# Designing a minibinder for TrbK

The target was the entry exclusion lipoprotein TrbK from Streptomyces.

Target sequence: MKRLHLPAVVAVALATTFLTGCSAPSPAEAGEEYGSTIKHGDAQVKCIVQSLKEYEDERDTDAFVEACKERAER

Starting binder: QEERIERLESELSPELIEVAEVIILRAARQRELAKELIRAVLRESEKGEIFIEYLSLVGEDNEDVREIIREVLA

Computed backbone of the complex, before any changes:
């Protein structure tokens, strides 16, 4: 079996340490994750709807939506 | 009125019906994001006019929803 790729090992280790903490993801981090699931079209509608389901604070919904839209464009 | 609502719902996707519900629930506290959501629907969906008619009808007792629609269409 192949060993883990060096770039992937470093990224996974950092992400794993980050994710294994007790802290919840920030609104921006949650938005980026949700945006990664959006394939084409209607990204703005989906990002805004999801932010409104998860947050009530304008700062949180704004951060979610911006990260979500940016991620969906990549 | 209920018959008209049912007809409009048959013209809309389940996703757009959910969007309308979210707007009604959040209009008072997240007015600007609700407005942006309506604009996104009008930009991203071919059913914008049907959506506006539906939202106006189901949200007619909600002052915030009425104001949001007026501002978007102004």
């Amino acid at each position: 079996m192949k060993r883990l790729h060096l770039p992937a090992v470093v990224a996974v280790a950092l992400a794993t340490t980050f994710l294994t903490g007790c802290s919840a993801p920030s609104p921006a981090e949650a938005g980026e994750e949700y945006g990664s699931t959006i394939k084409h079209g209607d990204a703005q509608v989906k990002c805004i709807v999801q932010s409104l389901k998860e947050y009530e604070d304008e700062r949180d919904t704004d951060a979610f939506v911006e990260a979500c839209k940016e991620r969906a464009e990549r | 009125q209920e018959e008209r609502i049912e007809r409009l719902e048959s013209e809309l996707s389940p996703e757009l019906i959910e969007v309308a519900e979210v707007i009604i629930l959040r209009a008072a506290r997240q007015r600007e994001l609700a407005k942006e959501l309506i604009r996104a629907v009008l930009r991203e969906s071919e059913k914008g006019e049907i959506f506006i008619e539906y939202l106006s009808l189901v949200g007619e007792d909600n002052e915030d929803v009425r104001e949001i629609i007026r501002e978007v269409l102004a």

All structures and binding effects here were computed, and only experiments could confirm them.

## The binder's second and third helices

Round 1 made three changes in the binder's third helix: L37->F, A40->E and E44->G. Predicted binding was judged far worse than that of the starting design, which remained the current lead. L37 had rested on the target's hydrophobic V45, I48 and V49, with A40 and E44 beside target Q44. The variant could not be placed reliably on the target, so no single change could be blamed.

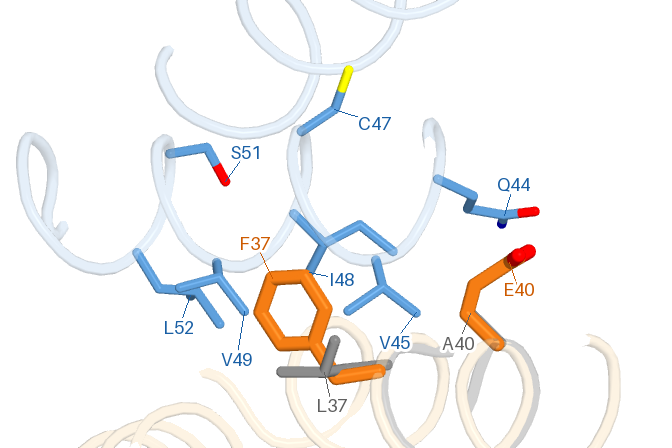
A40->E and L37->F overlaid on the earlier pose near target Q44, V45, I48 and V49, with old side chains gray, new ones orange and target residues blue. Each close-up shows one of several predicted models, with close polar atoms joined by dashes; some don't hold up in repeat predictions, and the text doesn't count them.

In round 2, with L33->M and E44->T, computed binding resembled that of the current lead. Methionine kept leucine's contacts with target I48, L52 and T61 and also reached D62 and V65, while threonine gave up hydrogen bonds to the target backbone at Q44 and V45. The effects may have cancelled, or both may have been small. Neither change was kept.

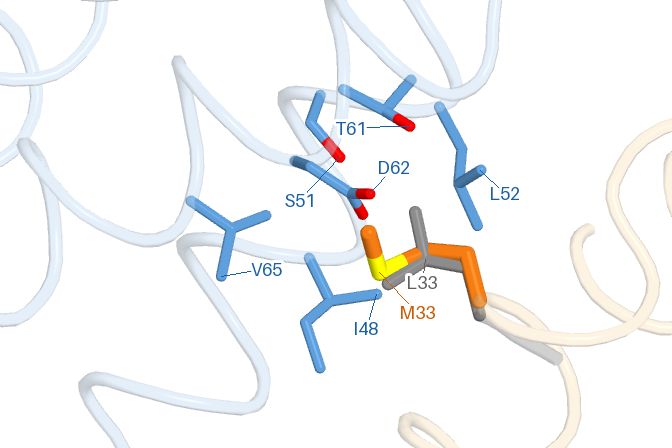
L33->M among target I48, L52, T61, D62 and V65.

Round 3 tried A40->L alone, and the prediction was that the binder would bind far worse. Alanine had sat against target Q44 and V45, and with leucine no dependable binding mode emerged. Its branched shape may have fitted that spot poorly, and it was dropped.

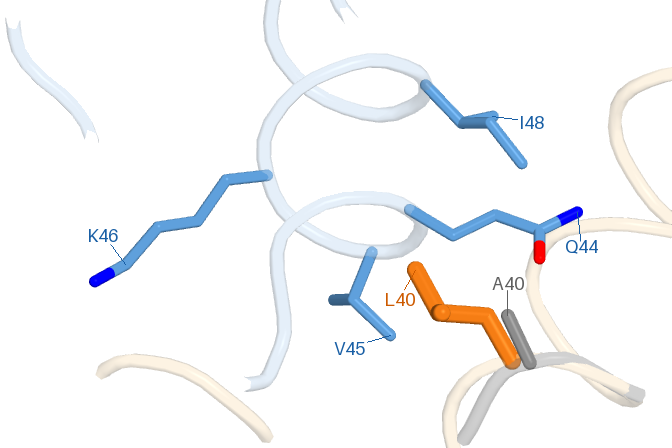
A40->L overlaid on the earlier pose beside target Q44 and V45.

With V19->Y and R26->L in round 4, the modelled complex seemed far more loosely bound. On the binder's second helix, V19 had touched target V49, and R26 had hydrogen-bonded to the target backbone at L52 and Y55. A leucine side chain cannot make such bonds, but the variant's placement was too uncertain to show the cause. Both changes were discarded.

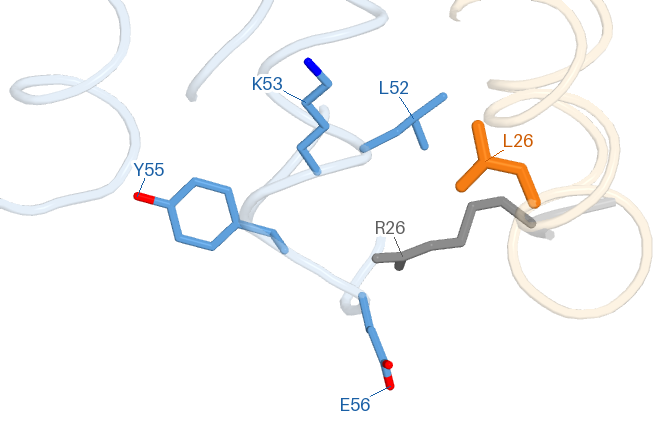
R26->L overlaid on the earlier pose near target L52, K53, Y55 and E56.

Once V22->L and E44->N were made in round 5, the binder was expected to hold the target more loosely. V22 had leaned on target L52, and E44 on target D42 and Q44. No trustworthy complex was available to explain the loss, and the current lead stood.

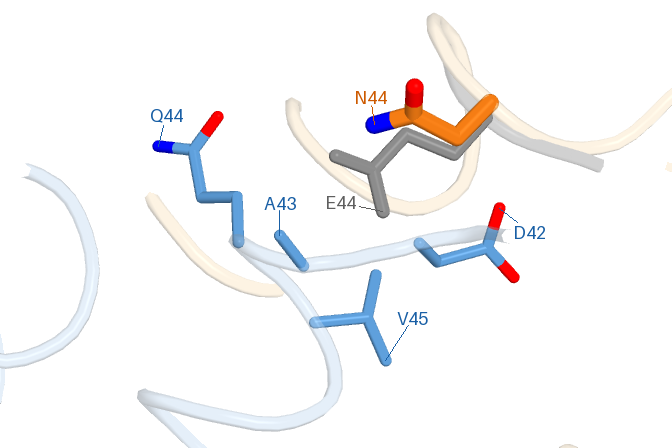
E44->N beside target D42, Q44 and V45.

Round 6 combined V19->E, R26->Y and V41->S, and the computed verdict was an impaired binder. The valines had covered target V49 and V45, respectively, so polar replacements may have matched that greasy surface poorly. Losing the arginine could also have mattered, but the new contacts were uncertain. None of the changes was kept.

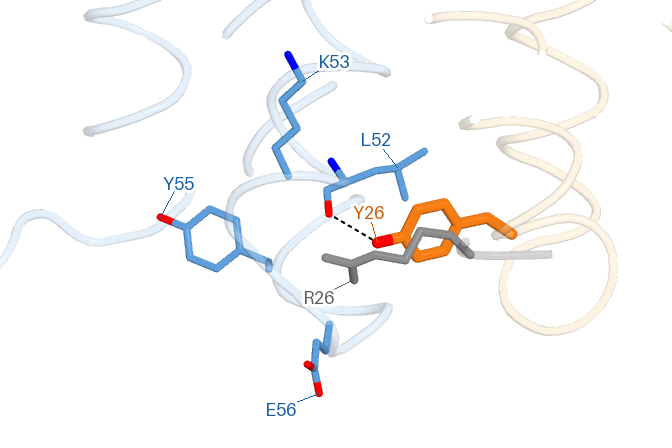
R26->Y near target L52, K53, Y55 and E56.

## The binder's loop and its flanking helices

Round 7 compared Q30->L with the current lead, and its predicted binding was judged far better. In the loop between the binder's second and third helices, glutamine had touched target L52 and E56 and hydrogen-bonded to the E56 backbone. Leucine lost that bond but lay against L52, E56 and E58. Nonpolar packing on L52 and the carbon stretches of the glutamates was probably worth more than a hydrogen bond that water could also supply. This variant became the current lead.

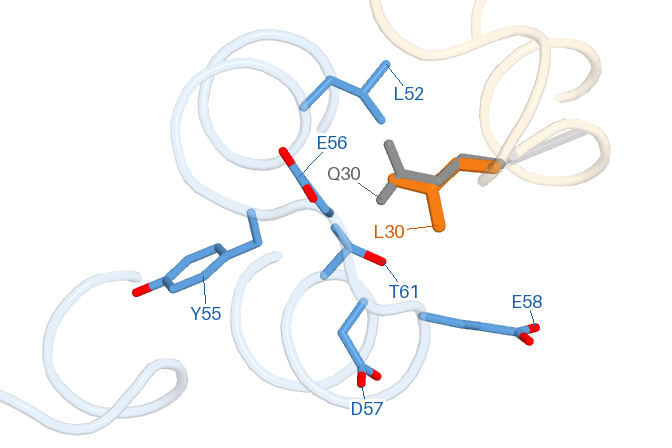
Q30->L among target L52, E56 and E58.

In round 8, with R26->G and L30->V, computed binding trailed far behind the current lead. Glycine lost the arginine's bonds to the target backbone and its salt bridge to target E56, and the shorter valine no longer reached E56. Binder R29 took over the backbone bonds, apparently without making up the difference. Glycine may also have destabilized the helix. Neither change survived.

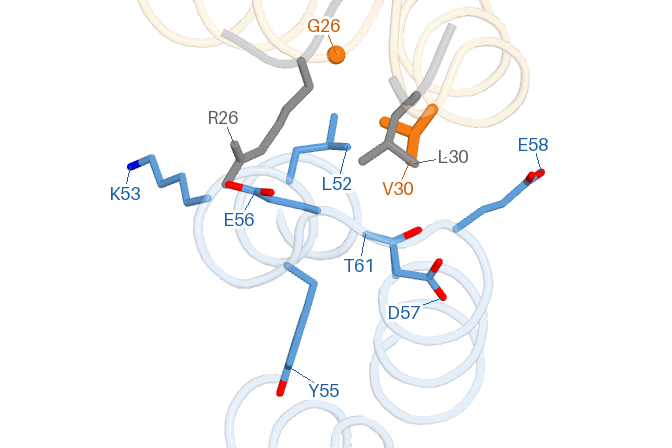
L30->V and R26->G near target L52, Y55, E56 and E58.

Round 9 made L37->Y and R43->A, with which the binder was predicted to bind far worse. R43 had only grazed target Q44, whereas L37 had covered target V45, I48 and V49. That made the bulky, partly polar tyrosine the likelier cause, although no reliable structure confirmed it. The pair was set aside.

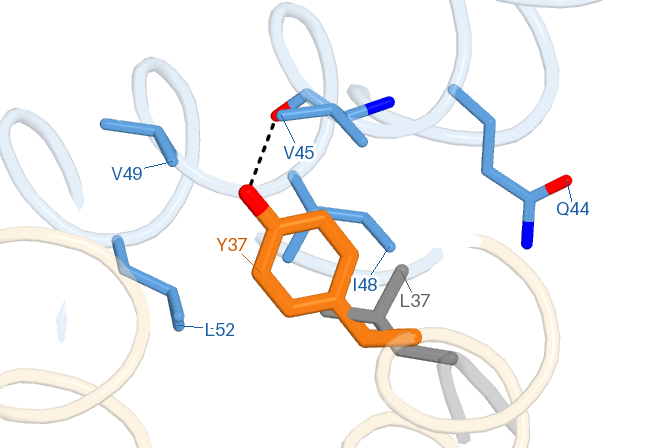
L37->Y facing target V45, I48 and V49.

## Around the target's D62 and K53

With V19->A and L33->K in round 10, the modelled complex seemed more tightly bound. Lysine's long carbon chain preserved the contacts with target I48, L52 and T61, while its charged tip formed a salt bridge with target D62. Alanine only brushed target V49, but nearby binder E15 gained contact with target V45 and a salt bridge to K46. Either change could have driven the gain, and both entered the current lead.

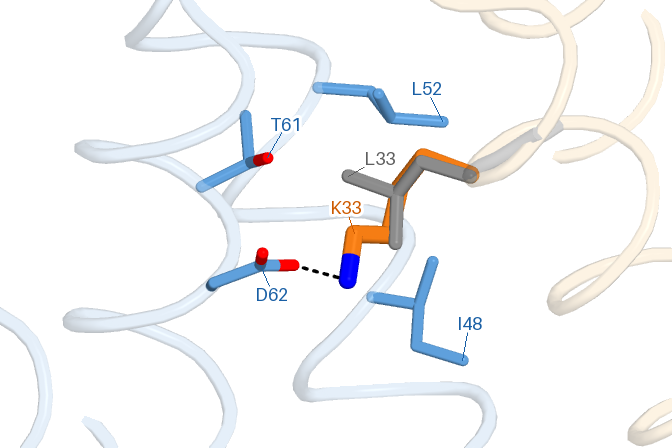
L33->K near target I48, L52, T61 and D62, with the old binder overlaid on the new pose.

In round 11, predicted binding by the E18->D variant matched the current lead closely. The shorter aspartate lost contact with target V49 but kept the salt bridge to target K53, suggesting that charge mattered more than reach here. E18 stayed.

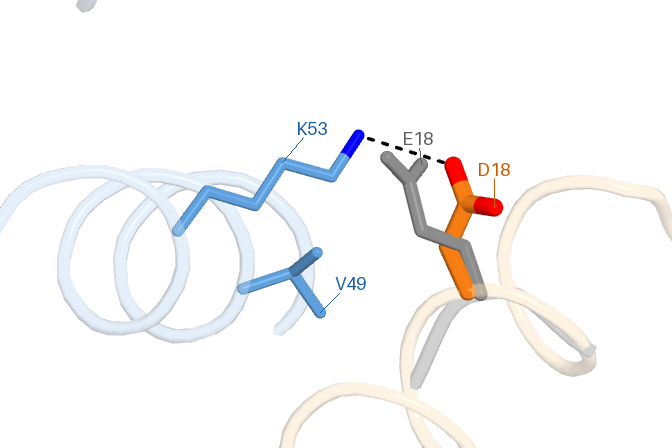
E18->D beside target V49 and K53.

## Around the target's Q44 and V45

Once round 12 introduced E36->Y, L37->V and E44->Y, the binder was expected to bind far more loosely. Y36 gained a hydrogen bond to target Q44, but V37 held only target I48, and Y44 scarcely met target D42. The binder also shifted, and its E15 let go of target V45 and K46. Poorer coverage of V45 plausibly contributed, and the changes were dropped.

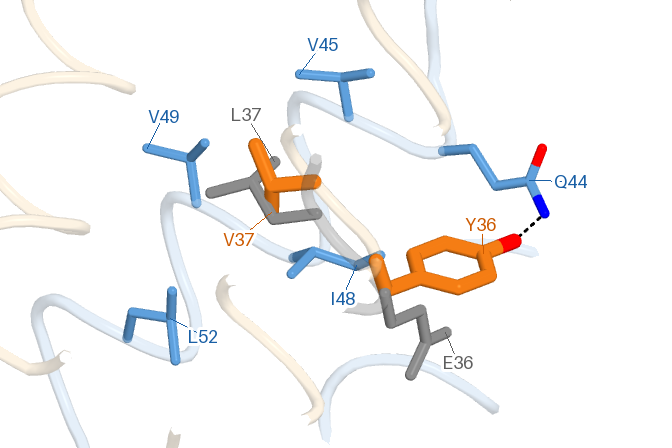
L37->V and E36->Y near target Q44, V45, I48 and V49.

Round 13 brought E2->V, E9->W and A40->Y, and the computed verdict was an improved binder. V2 and W9, on the binder's first helix, made no lasting contact with the target. Where alanine had touched only target Q44, tyrosine spread across D42, Q44 and V45 and hydrogen-bonded to D42. Y40 was thus the likeliest contributor, though it was never tested alone. Its flat ring and polar tip may have suited this site as leucine had not in an earlier version of the binder. All three changes joined the current lead.

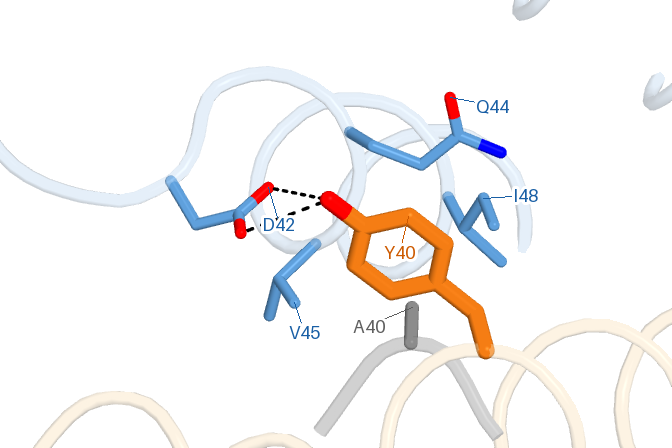
A40->Y beside target D42, Q44 and V45.

Round 14 set L37->V and Y40->H against the current lead, and predicted binding was judged far worse. Histidine kept the hydrogen bond to target D42, yet both smaller side chains lost touch with target V45. As in round 12, uncovering that valine appeared costly. L37 and Y40 stayed.

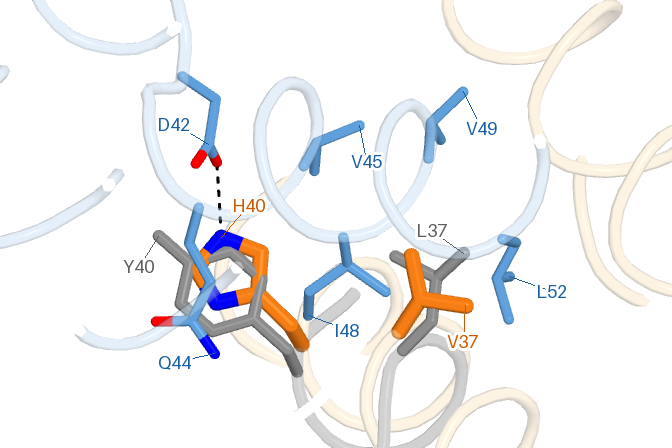
Y40->H and L37->V near target D42, Q44, V45 and I48.

## From the target's L52 to D62

In round 15, with E15->D, R26->M and E32->Q, computed binding resembled that of the current lead. D15 kept the salt bridge to target K46, and Q32 kept a backbone hydrogen bond to target E58. Methionine lost the arginine's bonds to the target backbone but lay along L52 and E56, so a long, flexible side chain could apparently stand in for it. The changes were not carried forward.

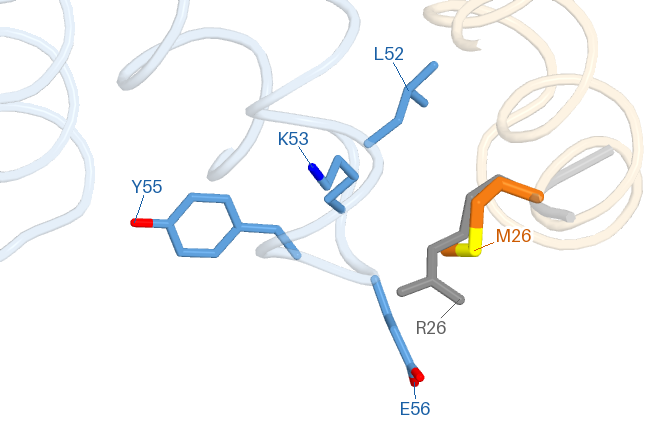
R26->M near target L52, K53 and E56.

With K33->H in round 16, the modelled complex seemed far more loosely bound. Histidine traded the salt bridge with target D62 for a hydrogen bond and lost contact with target I48 and L52. Leucine, methionine and lysine had all reached those hydrophobic residues, which suggested that the short, rigid ring gave up packing as well as charge. K33 stayed.

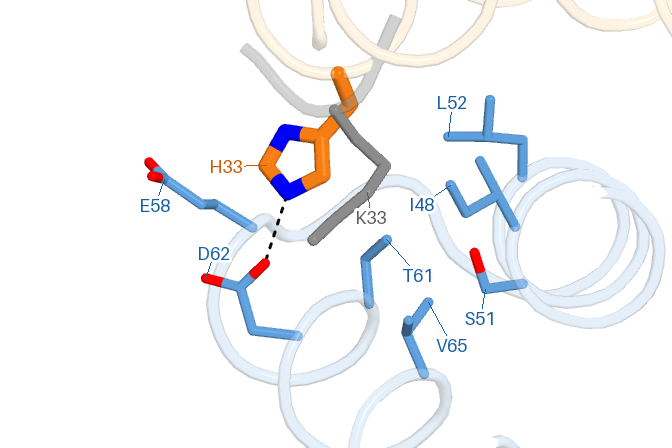
K33->H among target I48, L52, E58, T61 and D62.

## The whole interface

The best design came from round 13 and was predicted to bind far better than the start. It carried E2->V, E9->W, V19->A, Q30->L, L33->K and A40->Y.

Final binder: QVERIERLWSELSPELIEAAEVIILRAARLREKAKELIRYVLRESEKGEIFIEYLSLVGEDNEDVREIIREVLA

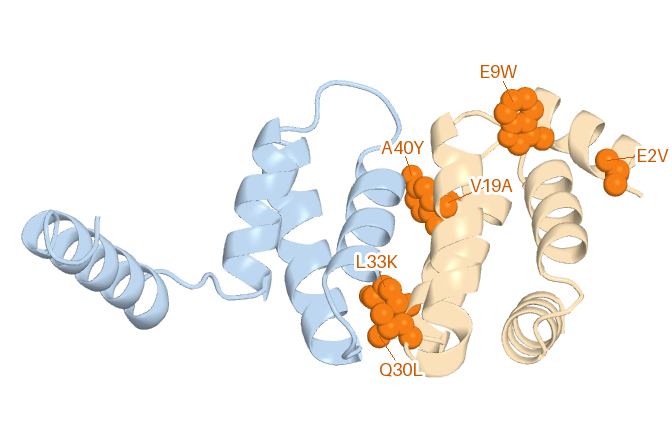
The final complex, with the target pale blue, the binder pale orange and side chains that differ from the start as orange spheres.

The predictions favored a binder that covered the target's hydrophobic stripe of V45, I48, V49 and L52, largely through binder positions 22, 30, 33, 37 and 40. Leucine at 30 had the clearest support. Position 33 did best with lysine, which could lie on the stripe and still reach target D62. The best design also held valine at 22, leucine at 37 and tyrosine at 40, the last two covering target V45.

Around the stripe, the favored designs had acidic residues at binder positions 15 and 18, facing target K46 and K53, with either glutamate or aspartate tolerated. Binder position 26 was served by a long side chain, arginine or methionine.

The predictions argued directly against histidine at binder position 33 and leucine at 40. They also disfavored every variant with an aromatic residue or valine at 37, or with glycine, leucine or tyrosine at 26, although those changes always came with others.